# Nanobody swaps against a NIPSNAP domain protein

The nanobody covers a surface of helices and strands on a NIPSNAP domain-containing protein from a Deltaproteobacteria bacterium. The helices present tryptophans among charged and polar side chains, while one strand offers backbone hydrogen bonds.

Target sequence: MIYFVHEFDRRLEVSDVQMIEIYRALAEGWEKAWPSNRLLGFFSRRYGLGPDPQYMAIWEMPNFAAFDEWRGQWDRVKDFMQKPEDDFHNAVVHERGRVVEKLFP

Starting nanobody: QVQLVESGGGLVQAGGSLRLSCAASGFTSGIQIYHWYRQAPGKEREWVAAIDTETDETHYADSVKGRFTISRDNAKNTVYLQMNSLKPEDTAVYYCNVLHFVDDDEWERYWGQGTQVTVSA

This is the structural model for those sequences.
């Protein structure tokens, strides 16, 4: 199992409530497309220690393929993923991802 | 620093053709996946096409299949969108977008500033 951290900021015109609903739809689509992937949590930054990110999601995954729709999966999933993906990319800036190691349970 | 520069936009009559270019610079090693998006006036951005530079696999939105072709030139780090049989509905700002793998366990997404395509009746 690998752990994936998905980070981004919302655009100014997007409310916190809108961002939550957009990410919920995206996450539901990703879990449907890759049933072995699990969203462990979706977090917003509070009492900041500095700049970015405003939002962070943590995923548990078997491998890298699930975080990139292009890696041979798009034709299988686009009928239900295209709208959540478009909505997400219209809502966010500074999108990045990284794989992390779980050191403790 | 990563830079994406779109070019090739302009005014064209319906039925005409244009070729857009996305020139990329400043990437370190890694896998690049290029996308084209477009945004029509008063609408949100929508996905148009993609190419994986590792495998050359391509994908298209249903609205452009058979009319648009995405391709690349590795020697110039450039991706093209050949747009044929253009319709007024294709009028939009076209954006290049790259998913760049910085190393084995990190990626970043970058956007260009866009190029205007206007298709007149």

Numbering runs sequentially along each chain, without an antibody scheme. Initially, the binder's CDR3 loop lies along target E95 to V99, while CDR1, CDR2 and the framework meet the helices around target W70, W74 and N90. All structures and binding outcomes here are computed, and none is measured.

## Round 1: I33R+W107S

With I33R+W107S, predicted binding is greatly reduced. Binder I33 originally rests on target W70, and binder W107 covers target F4, H6 and E95 to G97. The variant cannot be placed reliably. Both swaps give up nonpolar packing surface, so either could be responsible.

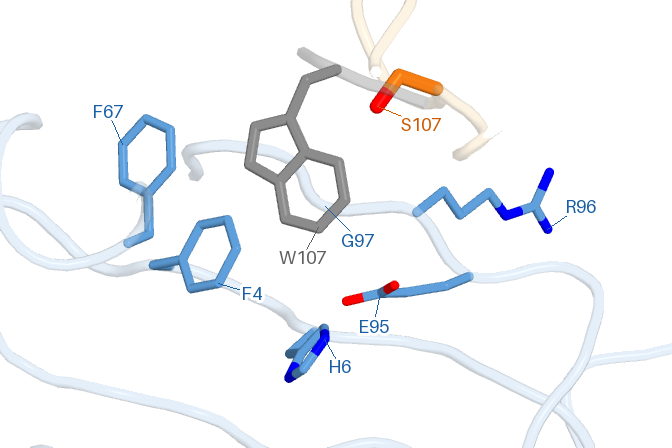
W107S overlaid on the earlier pose near target F4, H6 and G97, with the old side chain gray, the new one orange and target residues blue. These views use one predicted model apiece and draw its polar contacts as dashes; only those that persist from model to model count as bonds in the text.

## Round 2: R109K

R109K comes out behind the start in the prediction. This CDR3 arginine hydrogen-bonds to target H89 and forms a salt bridge with target E95, whereas the lysine variant has no dependable pose. Since the charge is kept, arginine's reach and broad hydrogen-bonding head probably matter.

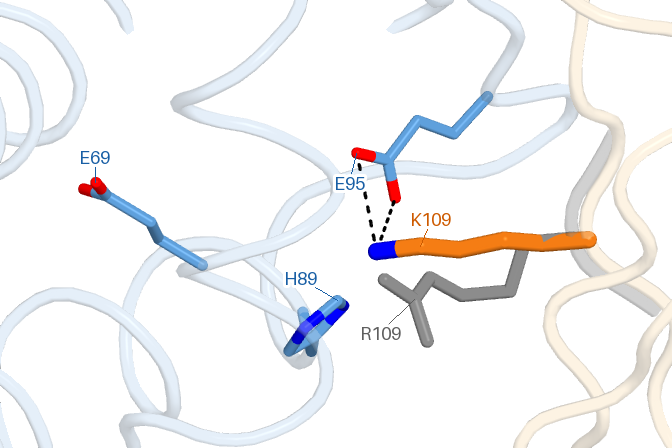
R109K beside target H89 and E95.

## Round 3: L99Q

Predicted affinity is higher with L99Q, which becomes the running best. Neither residue at this CDR3 position touches the target consistently. Binder W47 gains a backbone hydrogen bond to target D86, suggesting an indirect effect.

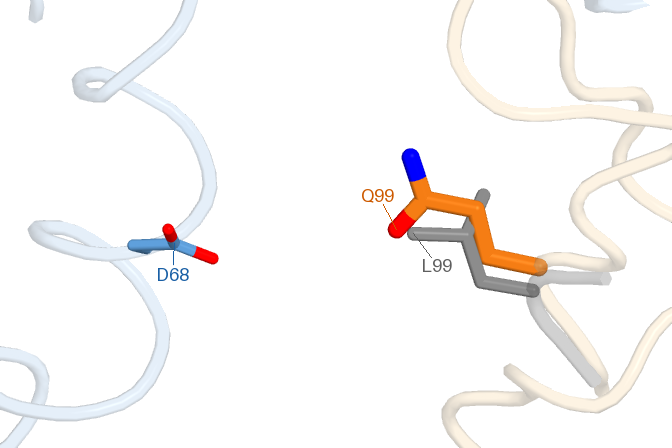
L99Q with target D68.

## Round 4: T53S+W107F+E108Y

The modelled interface improves greatly with T53S+W107F+E108Y, and all three carry forward. Binder F107 keeps tryptophan's contacts with target F4 and E95 to G97, but trades target H6 for F64 and A66. Binder Y108 lies against target R96 as the glutamate did, while CDR2 position 53 has no stable contact before or after.

Elsewhere, binder I31 and E54 gain packing against target R71, and binder R45 adds a hydrogen bond to target N90. The smaller ring at 107 may fit the nonpolar patch better, but no swap is tested alone.

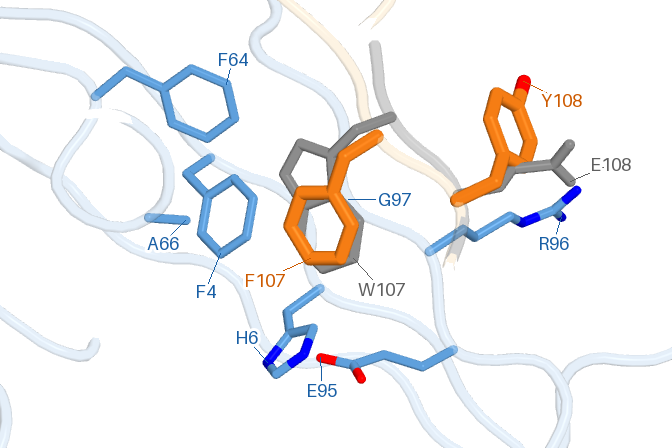
W107F+E108Y among target F4, F64, A66 and R96.

## Round 5: H35L

H35L falls far behind the running best in the prediction. The CDR1 histidine sits against target W70, and with leucine no trustworthy complex emerges. Hydrophobicity alone apparently cannot replace this compact polar ring.

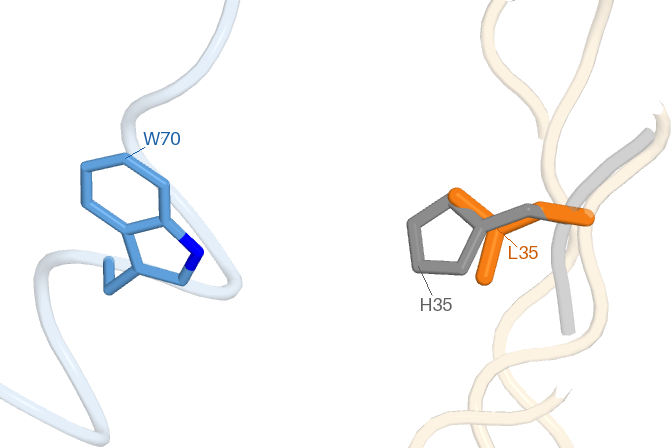
H35L next to target W70.

## Round 6: Q99S

Predicted affinity is much lower with Q99S. In the running best, binder Q99 grazes target A66 and W70; serine makes no lasting contact. Such light contacts hardly explain the drop, though glutamine's length may help support the loop.

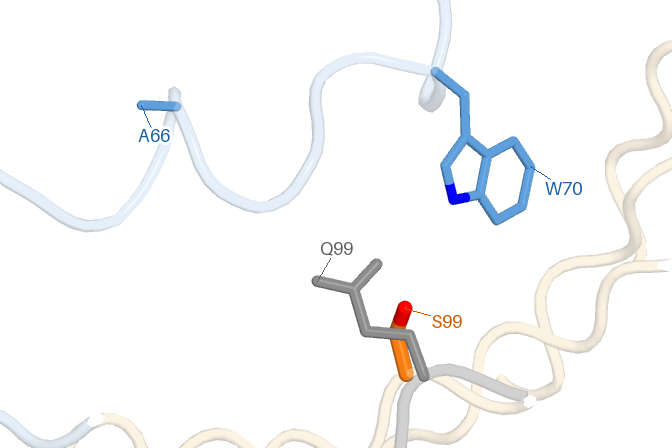
Q99S near target A66 and W70.

## Round 7: E54P+Y108F

Under E54P+Y108F, the modelled interface deteriorates sharply. Proline removes binder E54's salt bridge and packing with target R71 and may distort CDR2; binder A50 also leaves target W70. Binder F108 still meets target R96. That points toward the proline, although the missing tyrosine hydroxyl could contribute.

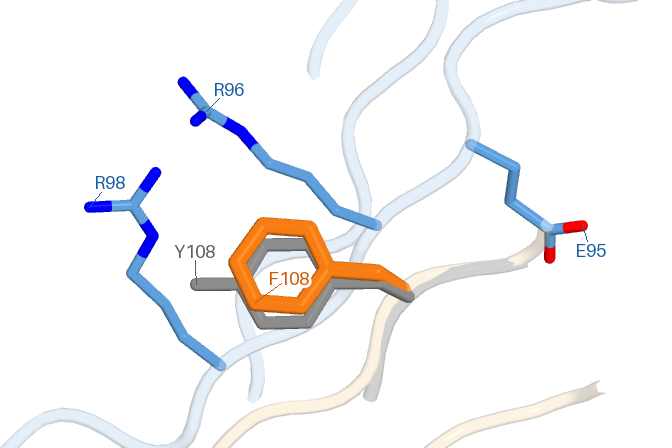
Y108F beside target E95, R96 and R98.

## Round 8: I31Y+H35F

Predicted binding is strongly reduced by the CDR1 pair I31Y+H35F. Binder position 31 keeps target R71 but exchanges packing on target F67 for a hydrogen bond to target D68. Binder F35 still touches target W70. Losing histidine's polarity would fit round 5 too, but the bulkier tyrosine may share the blame.

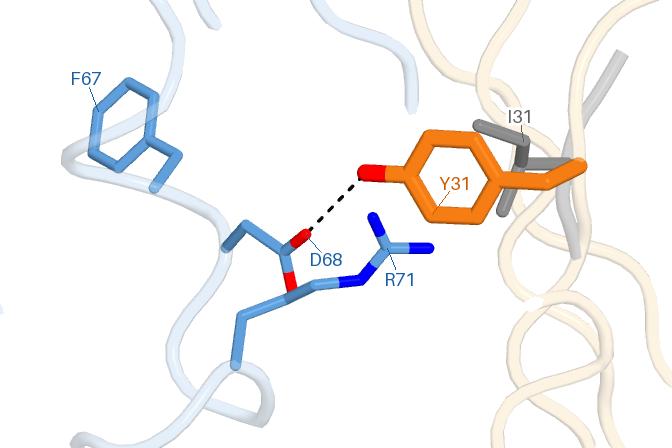
I31Y among target F67, D68 and R71.

## Round 9: F101H+D104T

F101H+D104T gives much lower predicted affinity. In CDR3, F101 covers target F64, A66 and F67, and histidine holds none of them steadily. Binder T104 settles against target F64, which the aspartate only brushed. The likelier cost is putting a polar ring opposite a nonpolar patch.

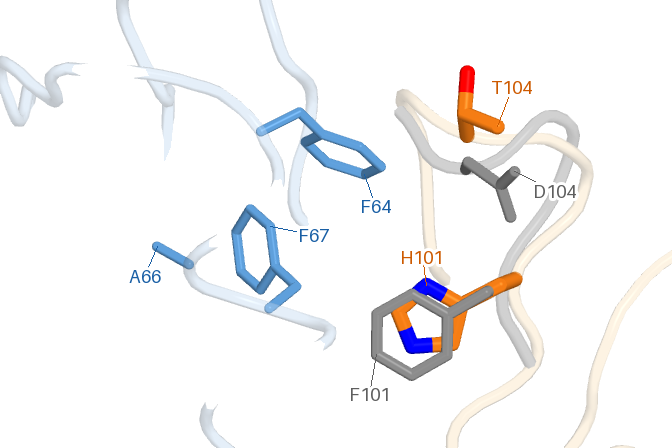
F101H+D104T with target F64, A66 and F67.

## Round 10: D52K+D104E

The prediction puts D52K+D104E far behind. CDR2's D52 forms a salt bridge with target R71; lysine loses it and may be repelled. Binder I33 and W47 also lose their packing on target W70. Binder position 104 only skims the target with either acid, making the charge reversal the stronger suspect.

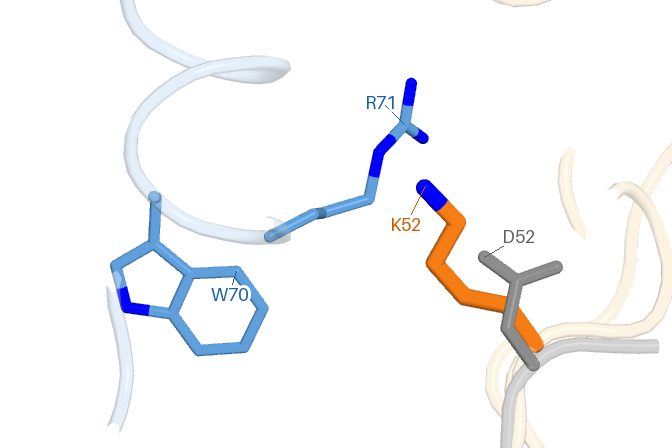
D52K near target W70 and R71.

## Round 11: D52W+F107L

With D52W+F107L, predicted binding is severely reduced, and the pose is uncertain. The binder loses both an acid that pairs with target R71 and the ring that meets target F4, F64 and A66. The two effects cannot be separated.

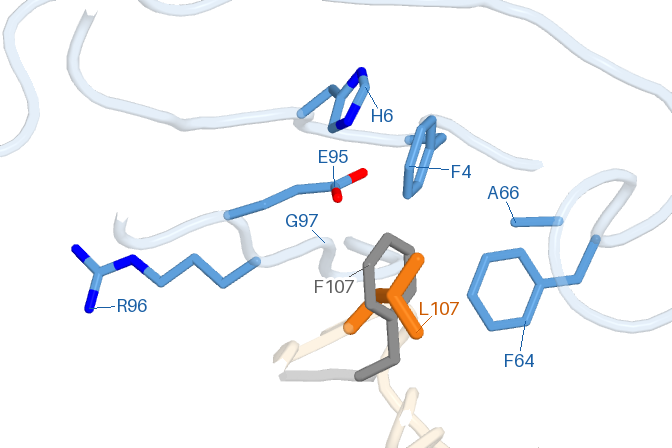
F107L overlaid on the earlier pose among target F4, F64, A66 and G97.

## Round 12: I33V+D52S+F107Y

The modelled interface deteriorates badly with I33V+D52S+F107Y. The binder's smaller V33 and S52 lose hold of target W70 and R71, respectively. Binder Y107 gains target F67 and a hydrogen bond to target E95, but leaves target F64 and A66. Any of these changes could contribute.

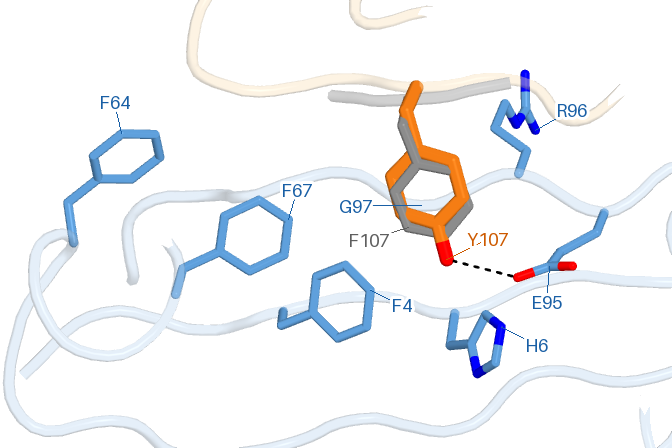
F107Y among target F4, F64, F67 and E95.

## Round 13: E57V

Predicted binding is essentially unchanged by E57V, and the running best stays. Valine gives up this CDR2 glutamate's packing on target R71 and its hydrogen bond to the target G72 backbone. Binder I31 and E54 also stop packing on target R71, so these contacts appear dispensable here.

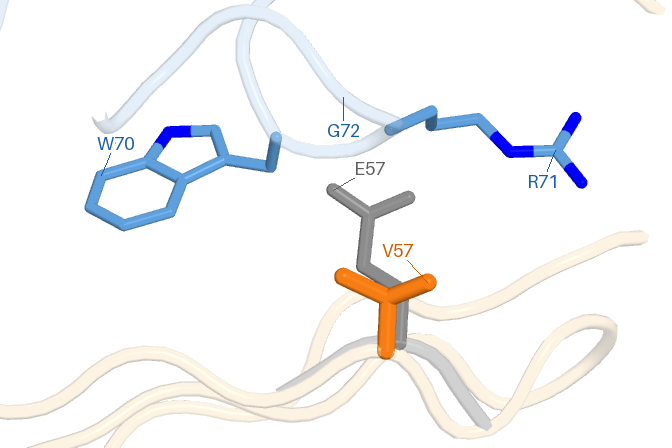
E57V beside target W70, R71 and G72.

## Round 14: E57K+D104E

E57K+D104E comes out ahead in the prediction and becomes the running best. Binder K57 only brushes target R71 and G72, while E104 packs against target F67, which the shorter aspartate scarcely reached. Binder I33 gains contact with target R71, and binder H59 a hydrogen bond to target D75. Extra reach or less crowding of negative charge in CDR2 might help, but neither swap is isolated.

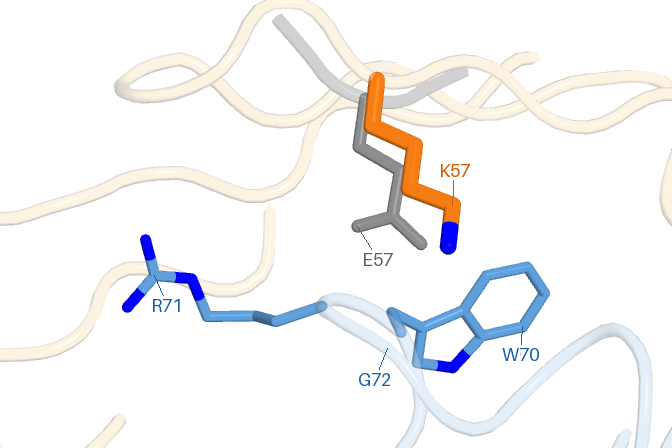
E57K beside target W70, R71 and G72.

## Round 15: F101D+D105G+R109H

Predicted affinity is far lower with F101D+D105G+R109H, and no reliable placement is found. Aspartate replaces the binder ring that covers target F64, A66 and F67. Glycine may loosen the backbone paired with target V99, and histidine is unlikely to reproduce arginine's links to target H89 and E95.

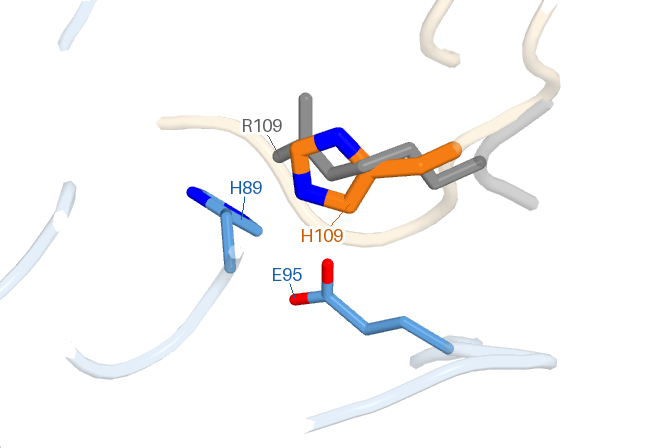
R109H overlaid on the earlier pose beside target H89 and E95.

## Round 16: F101Y+E106V

F101Y+E106V leaves predicted binding much reduced. Binder Y101 retains target F67 but loses target F64 and A66, perhaps because its hydroxyl suits the patch poorly. Binder E106 rests on target R98, which valine hardly reaches, so the loss of length and complementary charge may also count.

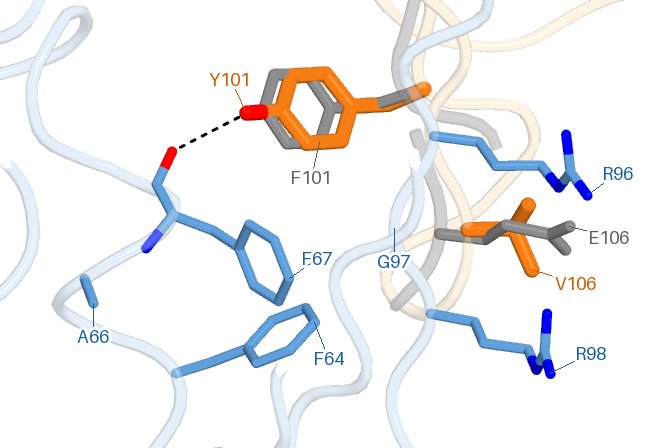
F101Y+E106V with target F64, A66, F67 and R98.

## The design with T53S+E57K+L99Q+D104E+W107F+E108Y

The overall best is the round 14 design, which also carries the swaps from rounds 3 and 4. Its interface is modelled with confidence, and its predicted binding is greatly improved over the start.

Final nanobody: QVQLVESGGGLVQAGGSLRLSCAASGFTSGIQIYHWYRQAPGKEREWVAAIDSETDKTHYADSVKGRFTISRDNAKNTVYLQMNSLKPEDTAVYYCNVQHFVDEDEFYRYWGQGTQVTVSA

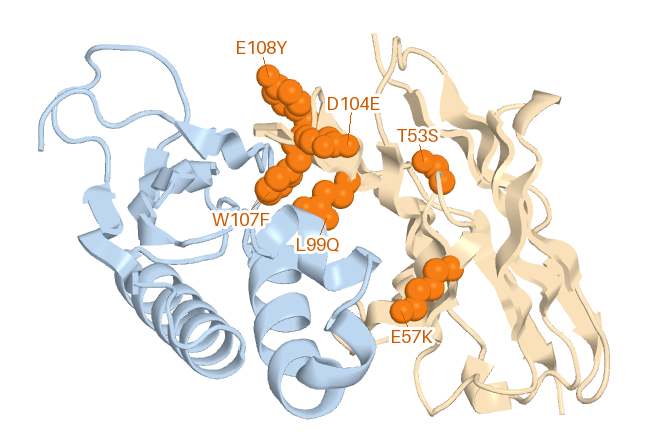
The final complex, with the target pale blue, the binder pale orange and side chains that differ from the start as orange spheres.

## What this target wants from a binder

The predictions favor a CDR3 whose backbone at 105, 107 and 109 pairs with target V99, G97 and E95. They favor phenylalanines at binder 101 and 107 over the nonpolar surface of target F4, F64, A66 and F67, and arginine at binder 109 to link target H89 and E95.

At the helices, they favor nonpolar I33 and the polar H35 ring on the binder against target W70, and the binder acids D52 and E54 facing target R71. Glutamine is preferred at binder 99 despite little direct contact, while binder 57 tolerates change.

Single swaps argue against lysine at binder 109, leucine at 35 and serine at 99. Less certainly, since the evidence comes from combined swaps, the predictions also disfavor removing the binder's acids at 52 and 54, adding polarity at 101, or giving up the aromatic ring at 107.